# Nanobody Swaps Against an MBG Domain-Containing Protein

The target is the MBG domain-containing protein from Pseudomonas aeruginosa, shown here as a stretch that may be a single domain.

Target sequence: ALLNVIADAKTKVYGDADPSLTYQVSGLKNGDTAGAVLNGGSLSRVAGENVGVYGINQGDLALNSGNYDLSYQGNNLTSA

Starting nanobody, numbered sequentially along the chain: EVQLVESGGGLVQPGGSLRLSCAASGFTFSTAGMAWFRQAPGKEREGVSGILTINGATYYADSVKGRFTISSDNAKNTVYLQMNSLRPEDTAVYYCARNSTDLAITLDEKDYAYWGKGTLVTVSS

This is the structural model for those sequences.
Amino acid sequence: ALLNVIADAKTKVYGDADPSLTYQVSGLKNGDTAGAVLNGGSLSRVAGENVGVYGINQGDLALNSGNYDLSYQGNNLTSA
Amino acid sequence: EVQLVESGGGLVQPGGSLRLSCAASGFTFSTAGMAWFRQAPGKEREGVSGILTINGATYYADSVKGRFTISSDNAKNTVYLQMNSLRPEDTAVYYCARNSTDLAITLDEKDYAYWGKGTLVTVSS
Repeated sequence: ALLNVIADAKTKVYGDADPSLTYQVSGLKNGDTAGAVLNGGSLSRVAGENVGVYGINQGDLALNSGNYDLSYQGNNLTSA
Repeated sequence: EVQLVESGGGLVQPGGSLRLSCAASGFTFSTAGMAWFRQAPGKEREGVSGILTINGATYYADSVKGRFTISSDNAKNTVYLQMNSLRPEDTAVYYCARNSTDLAITLDEKDYAYWGKGTLVTVSS
């Protein structure tokens, strides 16, 4: 089955600490939970502190189940 | 080898429009952070706009918001800058640049490792 993980867009003010990176999960089947089918890993983002736009990557988030195929759709951290 | 070739510059009257193109080669375009910078006579080079080619996310300098639109055509490895409502202060050499880091754009020229030779835009009566 196809499991979709879509990163949430994030913003920060230049100089502030990064917000926590979060995502949405869809395509769970048979009462499975995101916590059971994913490995508890974290998203990451492209390094940099200048004002700009930085991609949010899958990081070490991965499947913990052989019943799914993972489709990751990234998003951006905007520093303004 | 990385090549960035700008075109589309020229002379235009105030209030007019131009579209700049940047043909890119020598790197993976689909994950690039691409940007336009400009340098007017006697001034430091400044960032104009950037785009993440993977998803079309953009960033604009305040001075051009609402007048300029950056876009890309990933099939053609080309970045565009549509410049509308041009003003004399937009007169500059415009440079296409690629961020040293994939999936990032900023308006700080120090984040960009590869540069085109530039195309001149003159806005004058």

Nothing here was measured in a laboratory: the structures and the effects on binding are all computational predictions.

## A104V/T106S

Is the A104V/T106S mutant predicted to hold the target more firmly than the running best, which for now is the starting nanobody?

Result: No, far less firmly, by prediction. The starting nanobody remains the running best.

Both residues sit in CDR3, the binder's long third loop. In the running best, A104 lies against the target's Y54 and T106 against the target's N50. With V104 and S106 in place, the model no longer settles on a trustworthy placement, so there are no new contacts to read. Valine is bulkier than alanine and may crowd the spot beside Y54, but the two swaps arrive together and the loss can't be assigned to either.

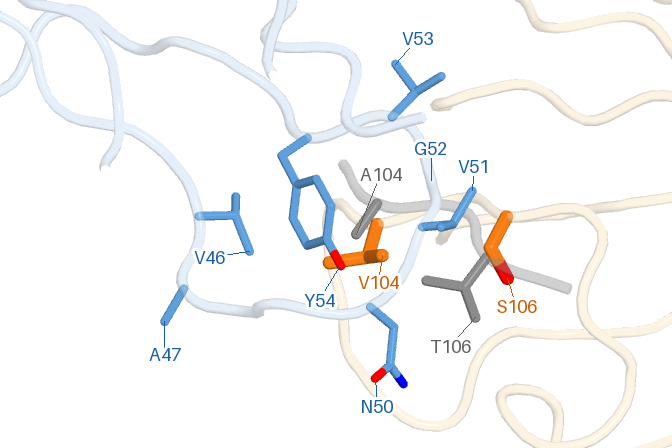
A104V/T106S in close-up, with the old side chains in gray, the new ones in orange and target residues, including N50 and Y54, in blue. Only one of the repeated predictions is pictured each time, with dashes for its possible hydrogen bonds; some don't hold up in repeat predictions, and the text doesn't count them.

## A57S/I105W

What happens to predicted affinity for the target when A57S/I105W is introduced into the binder?

Result: Predicted affinity falls a long way. The running best is unchanged.

A57 is in CDR2, the binder's second loop, where it only grazes the target's V53 and N76. I105, in CDR3, does more: its backbone hydrogen-bonds with the backbone of the target's V53, and its greasy side chain rests on that same valine. The mutant has no dependable modelled position, so the fate of these contacts is unknown. Tryptophan is much larger than isoleucine and may not fit where I105 sat, though this pair alone can't show which swap does the harm.

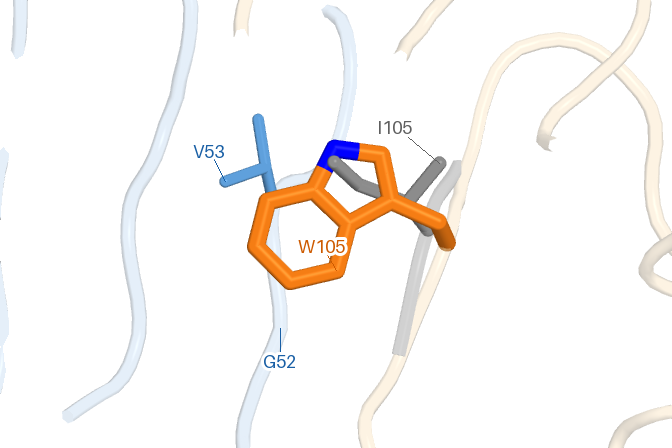
The I105W swap in close-up, with target residues G52 and V53 drawn.

## A57S

Where is the A57S mutant, carrying that CDR2 swap alone, predicted to land relative to the running best?

Result: About on par, by prediction. With no clear gain, the swap is not carried forward.

The small alanine at 57 makes only glancing contact with the target's V53 and N76. Serine is nearly as small but polar, and in the model it forms a hydrogen bond to N76. That extra bond brings no visible benefit, perhaps because its gain is offset by the cost of pulling a polar group away from water. The result also shows that A57S is tolerated by itself, which makes I105W the likelier source of trouble in the previous pair.

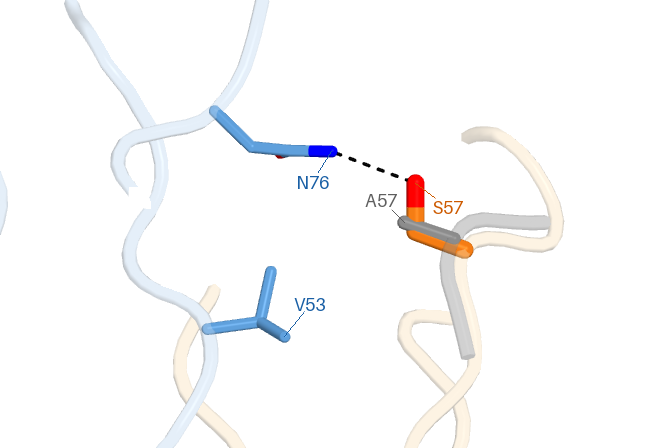
The A57S swap in close-up, with target residues V53 and N76 drawn.

## L103I

Is the L103I mutant predicted to bind the target more firmly than the running best?

Result: No, far less firmly, by prediction. L103 stays.

L103 is a CDR3 residue whose listed contact comes from its backbone, which hydrogen-bonds with the backbone of the target's G55. Isoleucine has the same number of atoms and is just as greasy, yet the mutant loses any reliable modelled placement. One possible reason is shape: isoleucine branches right next to the backbone, which may disfavor the local conformation that this pairing needs.

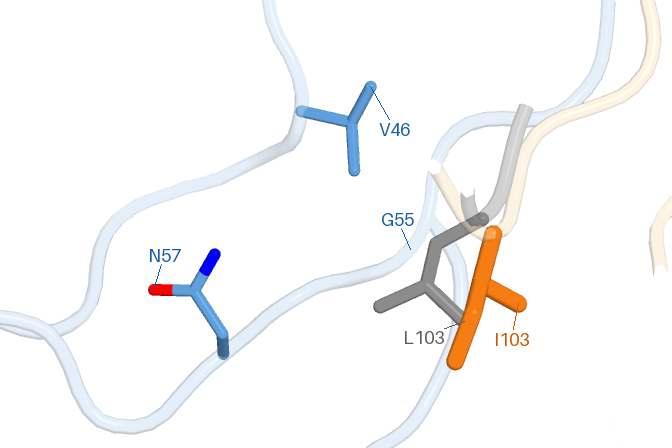
The L103I swap in close-up, with target residues V46, G55 and N57 drawn.

## N55D

What happens to predicted affinity when N55D is introduced into the binder?

Result: Predicted affinity rises plainly. N55D is carried forward, and the mutant becomes the running best.

Position 55 is in CDR2, where the original asparagine hydrogen-bonds to the target's N76. Aspartate is almost the same size and keeps a hydrogen bond to N76, but it brings a negative charge. That charge may make it a stronger partner for the polar asparagine. Nearby, the binder's L52 now also rests against the target's V53, a contact not listed before the swap.

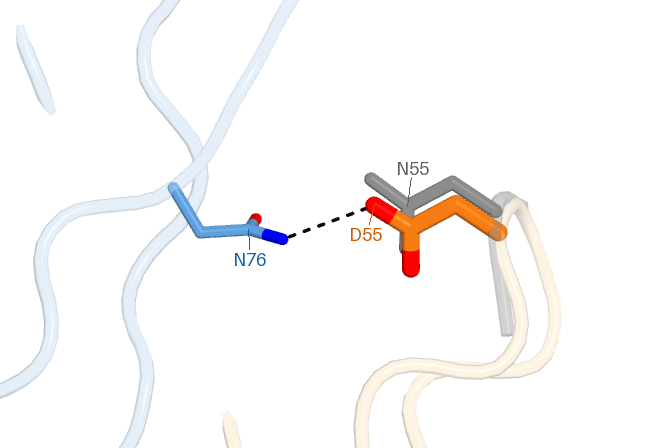
The N55D swap in close-up, with target residue N76 drawn.

## A104T

Where is the A104T mutant predicted to land relative to the running best, which now carries D55?

Result: Below it, by a plain margin, in the prediction. A104 stays.

In CDR3, alanine at 104 lies against the target's Y54, and threonine still does. The contact survives, so the contact list alone doesn't explain the drop. Threonine is larger and more polar than alanine, and the likeliest inference is that this snug spot beside an aromatic ring has little room for the extra atoms.

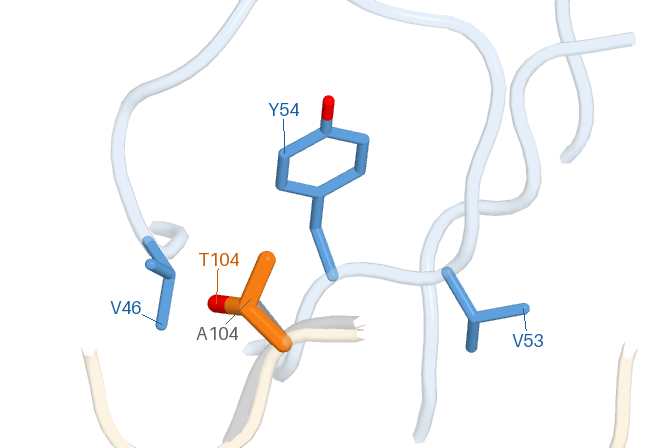
The A104T swap in close-up, with target residues V46, V53 and Y54 drawn.

## A57I/D108G

Is the A57I/D108G mutant predicted to hold the target more firmly than the running best?

Result: No, far less firmly, by prediction. Neither swap is kept.

At 57, in CDR2, isoleucine turns alanine's light touch into real packing against the target's V53. At 108, in CDR3, the change runs the other way: aspartate hydrogen-bonds to the target's N50, while glycine has no side chain to do so and keeps no lasting contact. Elsewhere, the binder's T101 gains contact with the target's V46, and L52 loses its hold on V53. The missing bond to N50 is a plausible cause, but the swaps are not tested separately.

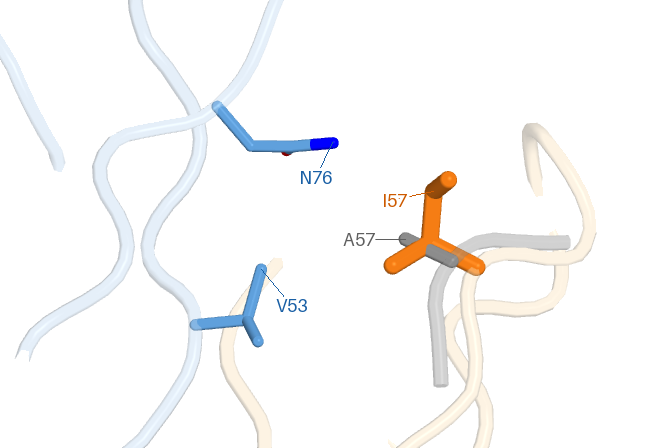
The A57I swap in close-up, with target residues V53 and N76 drawn.

## A57K/L103I

What happens to predicted affinity when A57K/L103I is introduced into the binder?

Result: Predicted affinity falls a long way. The running best stands.

The CDR2 swap replaces a small, neutral residue near the target's V53 and N76 with a long, positively charged one. The CDR3 swap puts isoleucine at 103, whose backbone pairs with the target's G55. The model finds no position it can vouch for. L103I alone was already heavily unfavorable in the starting nanobody, so it may account for this result too, and the effect of lysine at 57 stays unknown.

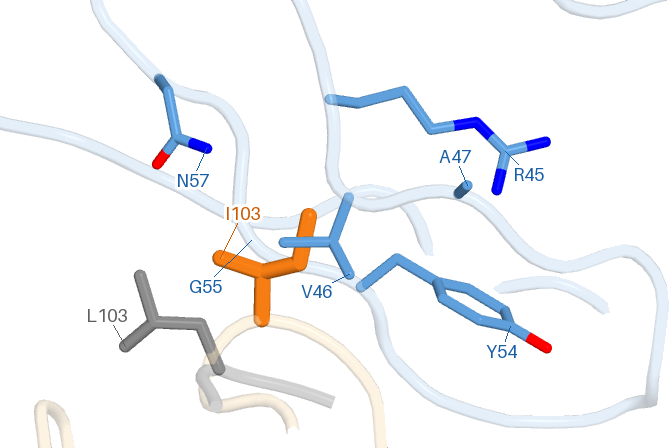
The L103I swap from this mutant, laid onto the earlier design's pose, with target residues including V46, Y54 and G55 drawn.

## A57Y/D102T

Where is the A57Y/D102T mutant predicted to land relative to the running best?

Result: Far below it, by prediction. Both positions keep their residues.

Neither residue is a major contact beforehand: A57, in CDR2, brushes the target's V53 and N76, and D102, in CDR3, brushes V46. The mutant's placement is too uncertain to interpret. Tyrosine is far bulkier than alanine and could push CDR2 away from the surface, but D102T also removes a negative charge, and nothing here separates the two.

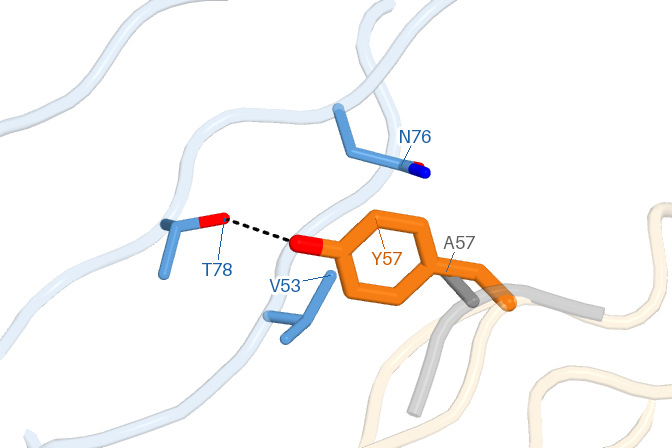
The A57Y swap in close-up, with target residues V53, N76 and T78 drawn.

## L103G

Is the L103G mutant predicted to bind the target more firmly than the running best?

Result: Yes, plainly more firmly, by prediction. L103G joins N55D in the new running best.

Glycine removes the whole side chain at this CDR3 position, yet the backbone-to-backbone hydrogen bond with the target's G55 remains. The leucine side chain had no listed contact of its own, so little is lost. The gain itself isn't visible in the contacts; a fair inference is that a smaller residue lets the loop sit more comfortably against the target here.

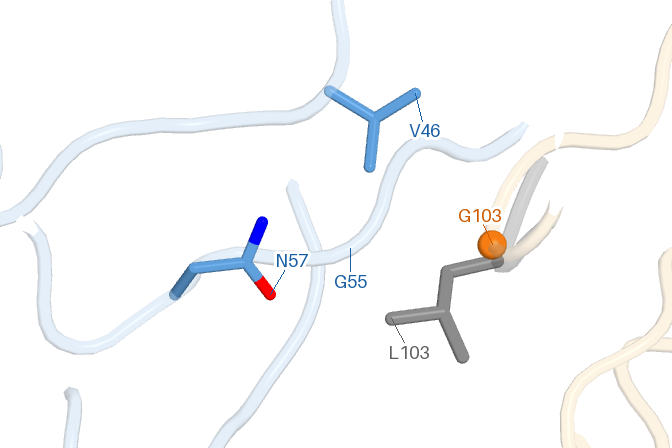
The L103G swap in close-up, with target residues V46, G55 and N57 drawn.

## G103P

What happens to predicted affinity when G103P is introduced into the binder?

Result: Predicted affinity falls a long way. G103 stays.

On paper, the contacts look richer. Proline keeps the backbone hydrogen bond with the target's G55 and adds packing on V46, and the neighboring A104 reaches V46 as well. More contacts do not mean a better prediction here. Proline is rigid where glycine is flexible, so the loop may pay a strain that the contact list doesn't show.

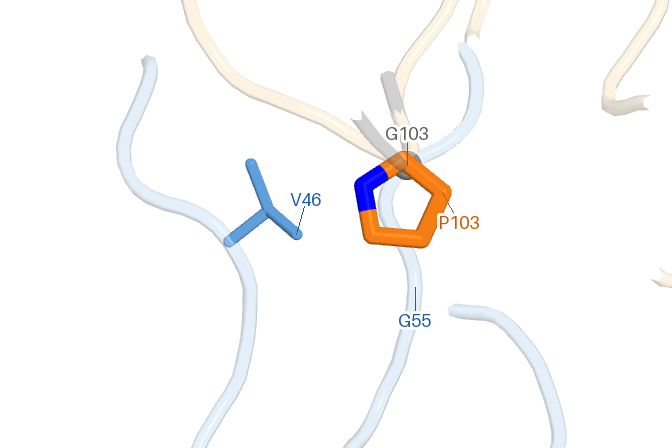
The G103P swap in close-up, with target residues V46 and G55 drawn.

## D111N

Where is the D111N mutant predicted to land relative to the running best?

Result: Below it, by a plain margin, in the prediction. D111 stays.

D111 lies toward the end of CDR3 and hydrogen-bonds to the target's N50. Asparagine is nearly the same size and shape, and it still makes a hydrogen bond to N50. What disappears is the negative charge, so the likely inference is that a charged partner suits N50 better than a neutral one.

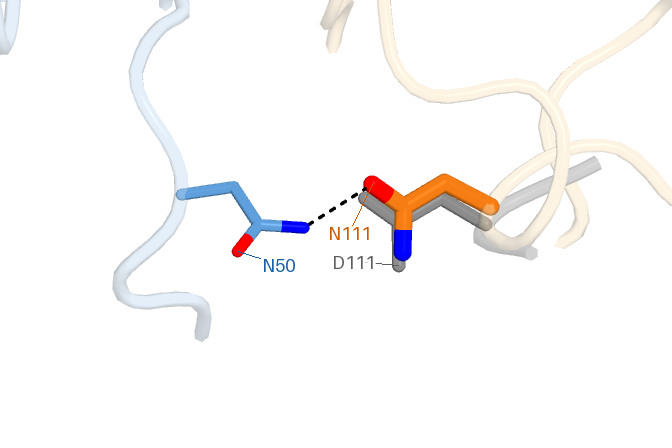
The D111N swap in close-up, with target residue N50 drawn.

## T101Q/K110S

Is the T101Q/K110S mutant predicted to hold the target more firmly than the running best?

Result: Yes, plainly more firmly, by prediction. Both swaps are carried forward, alongside N55D and L103G.

Both positions are in CDR3. T101 only skims the target's V46, whereas the longer glutamine packs against V46 and its side chain hydrogen-bonds to the backbone of A47. Position 110 has no lasting target contact before or after. The binder's D108 also comes to rest against the target's N50. Glutamine's added reach is the more visible explanation, but K110S is never tested alone and may contribute.

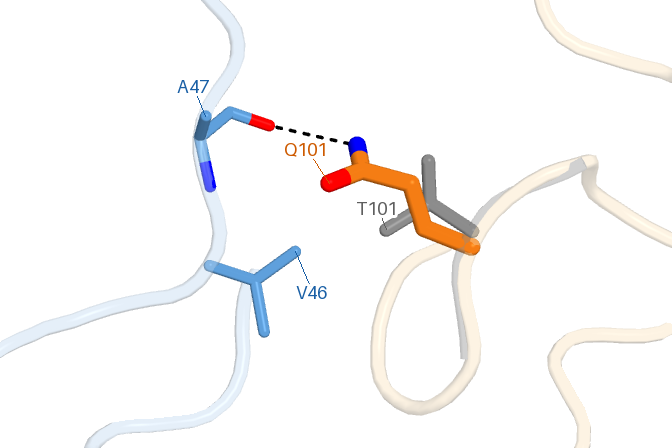
The T101Q swap in close-up, with target residues V46 and A47 drawn.

## Q101L/A104E

What happens to predicted affinity when Q101L/A104E is introduced into the binder?

Result: Predicted affinity falls a long way. The running best is unchanged.

Leucine at 101 is greasy and cannot replace glutamine's side-chain hydrogen bond to the backbone of the target's A47. Glutamate at 104 puts a larger, charged group where alanine lay against Y54. No reliable placement emerges for the mutant. Either swap could be to blame, and the pair doesn't say which.

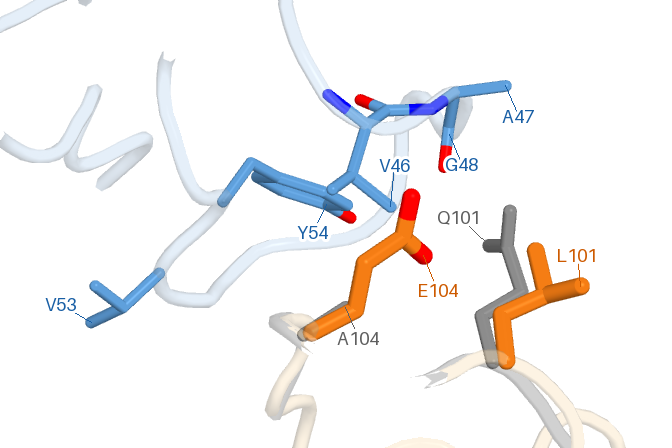
Q101L/A104E laid onto the earlier design's pose, with target residues including V46, A47 and Y54 drawn.

## D55H

Where is the D55H mutant predicted to land relative to the running best?

Result: Below it, by a plain margin, in the prediction. D55 stays.

In CDR2, aspartate's hydrogen bond to the target's N76 vanishes, and histidine finds no lasting contact to replace it. Histidine is bulkier and lacks aspartate's negative charge, which may be why it serves this site poorly.

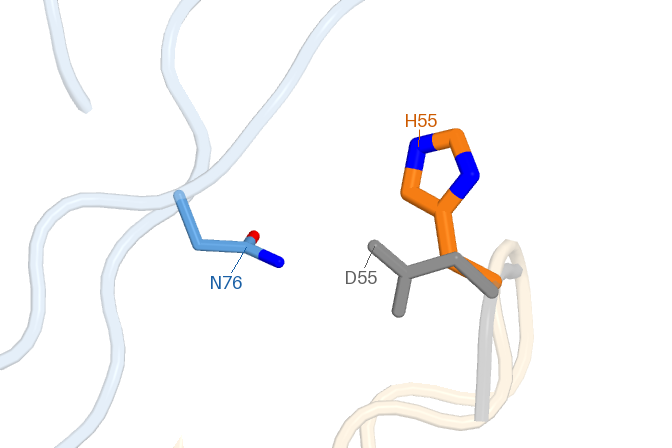
The D55H swap in close-up, with target residue N76 drawn.

## D55N

Is the D55N mutant, which restores the original residue at this position, predicted to bind the target more firmly than the running best?

Result: No, plainly less firmly, by prediction. D55 stays again.

Asparagine now only grazes the target's N76, where aspartate hydrogen-bonds to it. In the starting nanobody asparagine did make that bond, so the contact seems less dependable with this residue. The result agrees with the earlier gain from N55D, and again suggests that the negative charge helps.

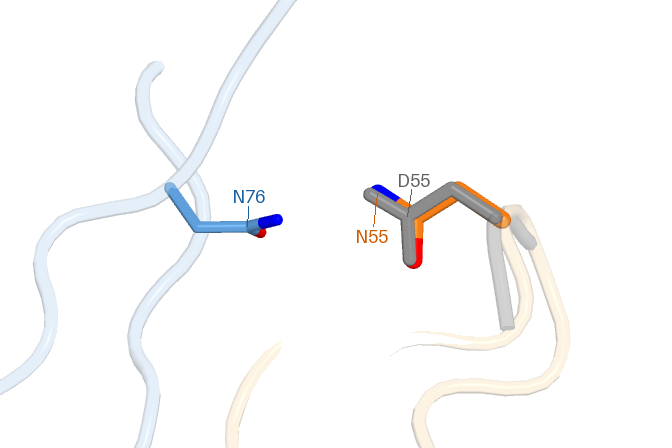
The D55N swap in close-up, with target residue N76 drawn.

## The Overall Best

The best design carries N55D, L103G, T101Q and K110S, and its predicted binding is far better than the starting nanobody's.

Best design sequence: EVQLVESGGGLVQPGGSLRLSCAASGFTFSTAGMAWFRQAPGKEREGVSGILTIDGATYYADSVKGRFTISSDNAKNTVYLQMNSLRPEDTAVYYCARNSQDGAITLDESDYAYWGKGTLVTVSS

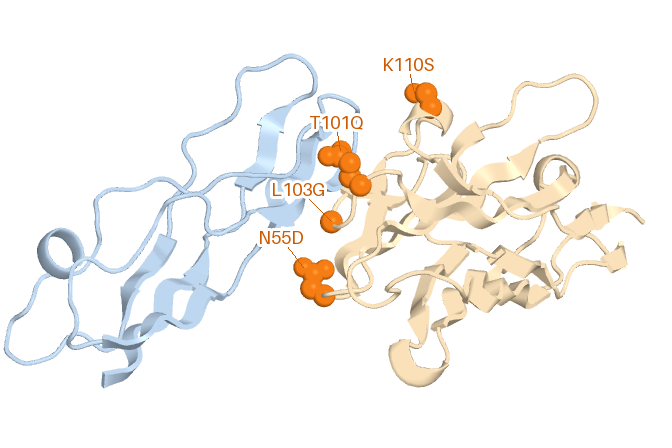
The whole complex, with the target in pale blue, the binder in pale orange, and the side chains that differ from the start as orange spheres.

## What This Target Wants From a Binder

The predicted interface rests on two binder loops. CDR3 runs along the target from V46 to G55, and CDR2 covers V51, V53 and N76.

At 55, the predictions favor aspartate over both asparagine and histidine, facing the target's N76. At 111, aspartate is favored over asparagine, facing N50. A small acidic side chain seems to suit both places. D108 also bonds to N50, and losing it coincides with a large drop, though only alongside A57I.

At 103, glycine is favored over leucine, while isoleucine and proline are strongly disfavored. The backbone pairing with G55 matters here, and a bulky or rigid residue is a risk even when it adds contacts. At 104, beside Y54, alanine is favored over threonine; valine and glutamate also appear only in mutants that fare badly, each with a second swap. Keep this position small.

At 101, a long polar side chain such as glutamine can reach V46 and the backbone of A47, though its benefit is not separated from that of K110S. At 105, isoleucine suits V53, and tryptophan looks risky. L52 and Y59 supply further packing on the target's valines but are never varied, so their importance is only inferred.

At 57, serine is neutral, and the larger residues appear only in failing pairs, so there is little reason to add bulk. The broader lesson is to judge a swap by more than its contact count: here the predictions favor small residues where the loop runs close, and acidic ones facing the target's asparagines.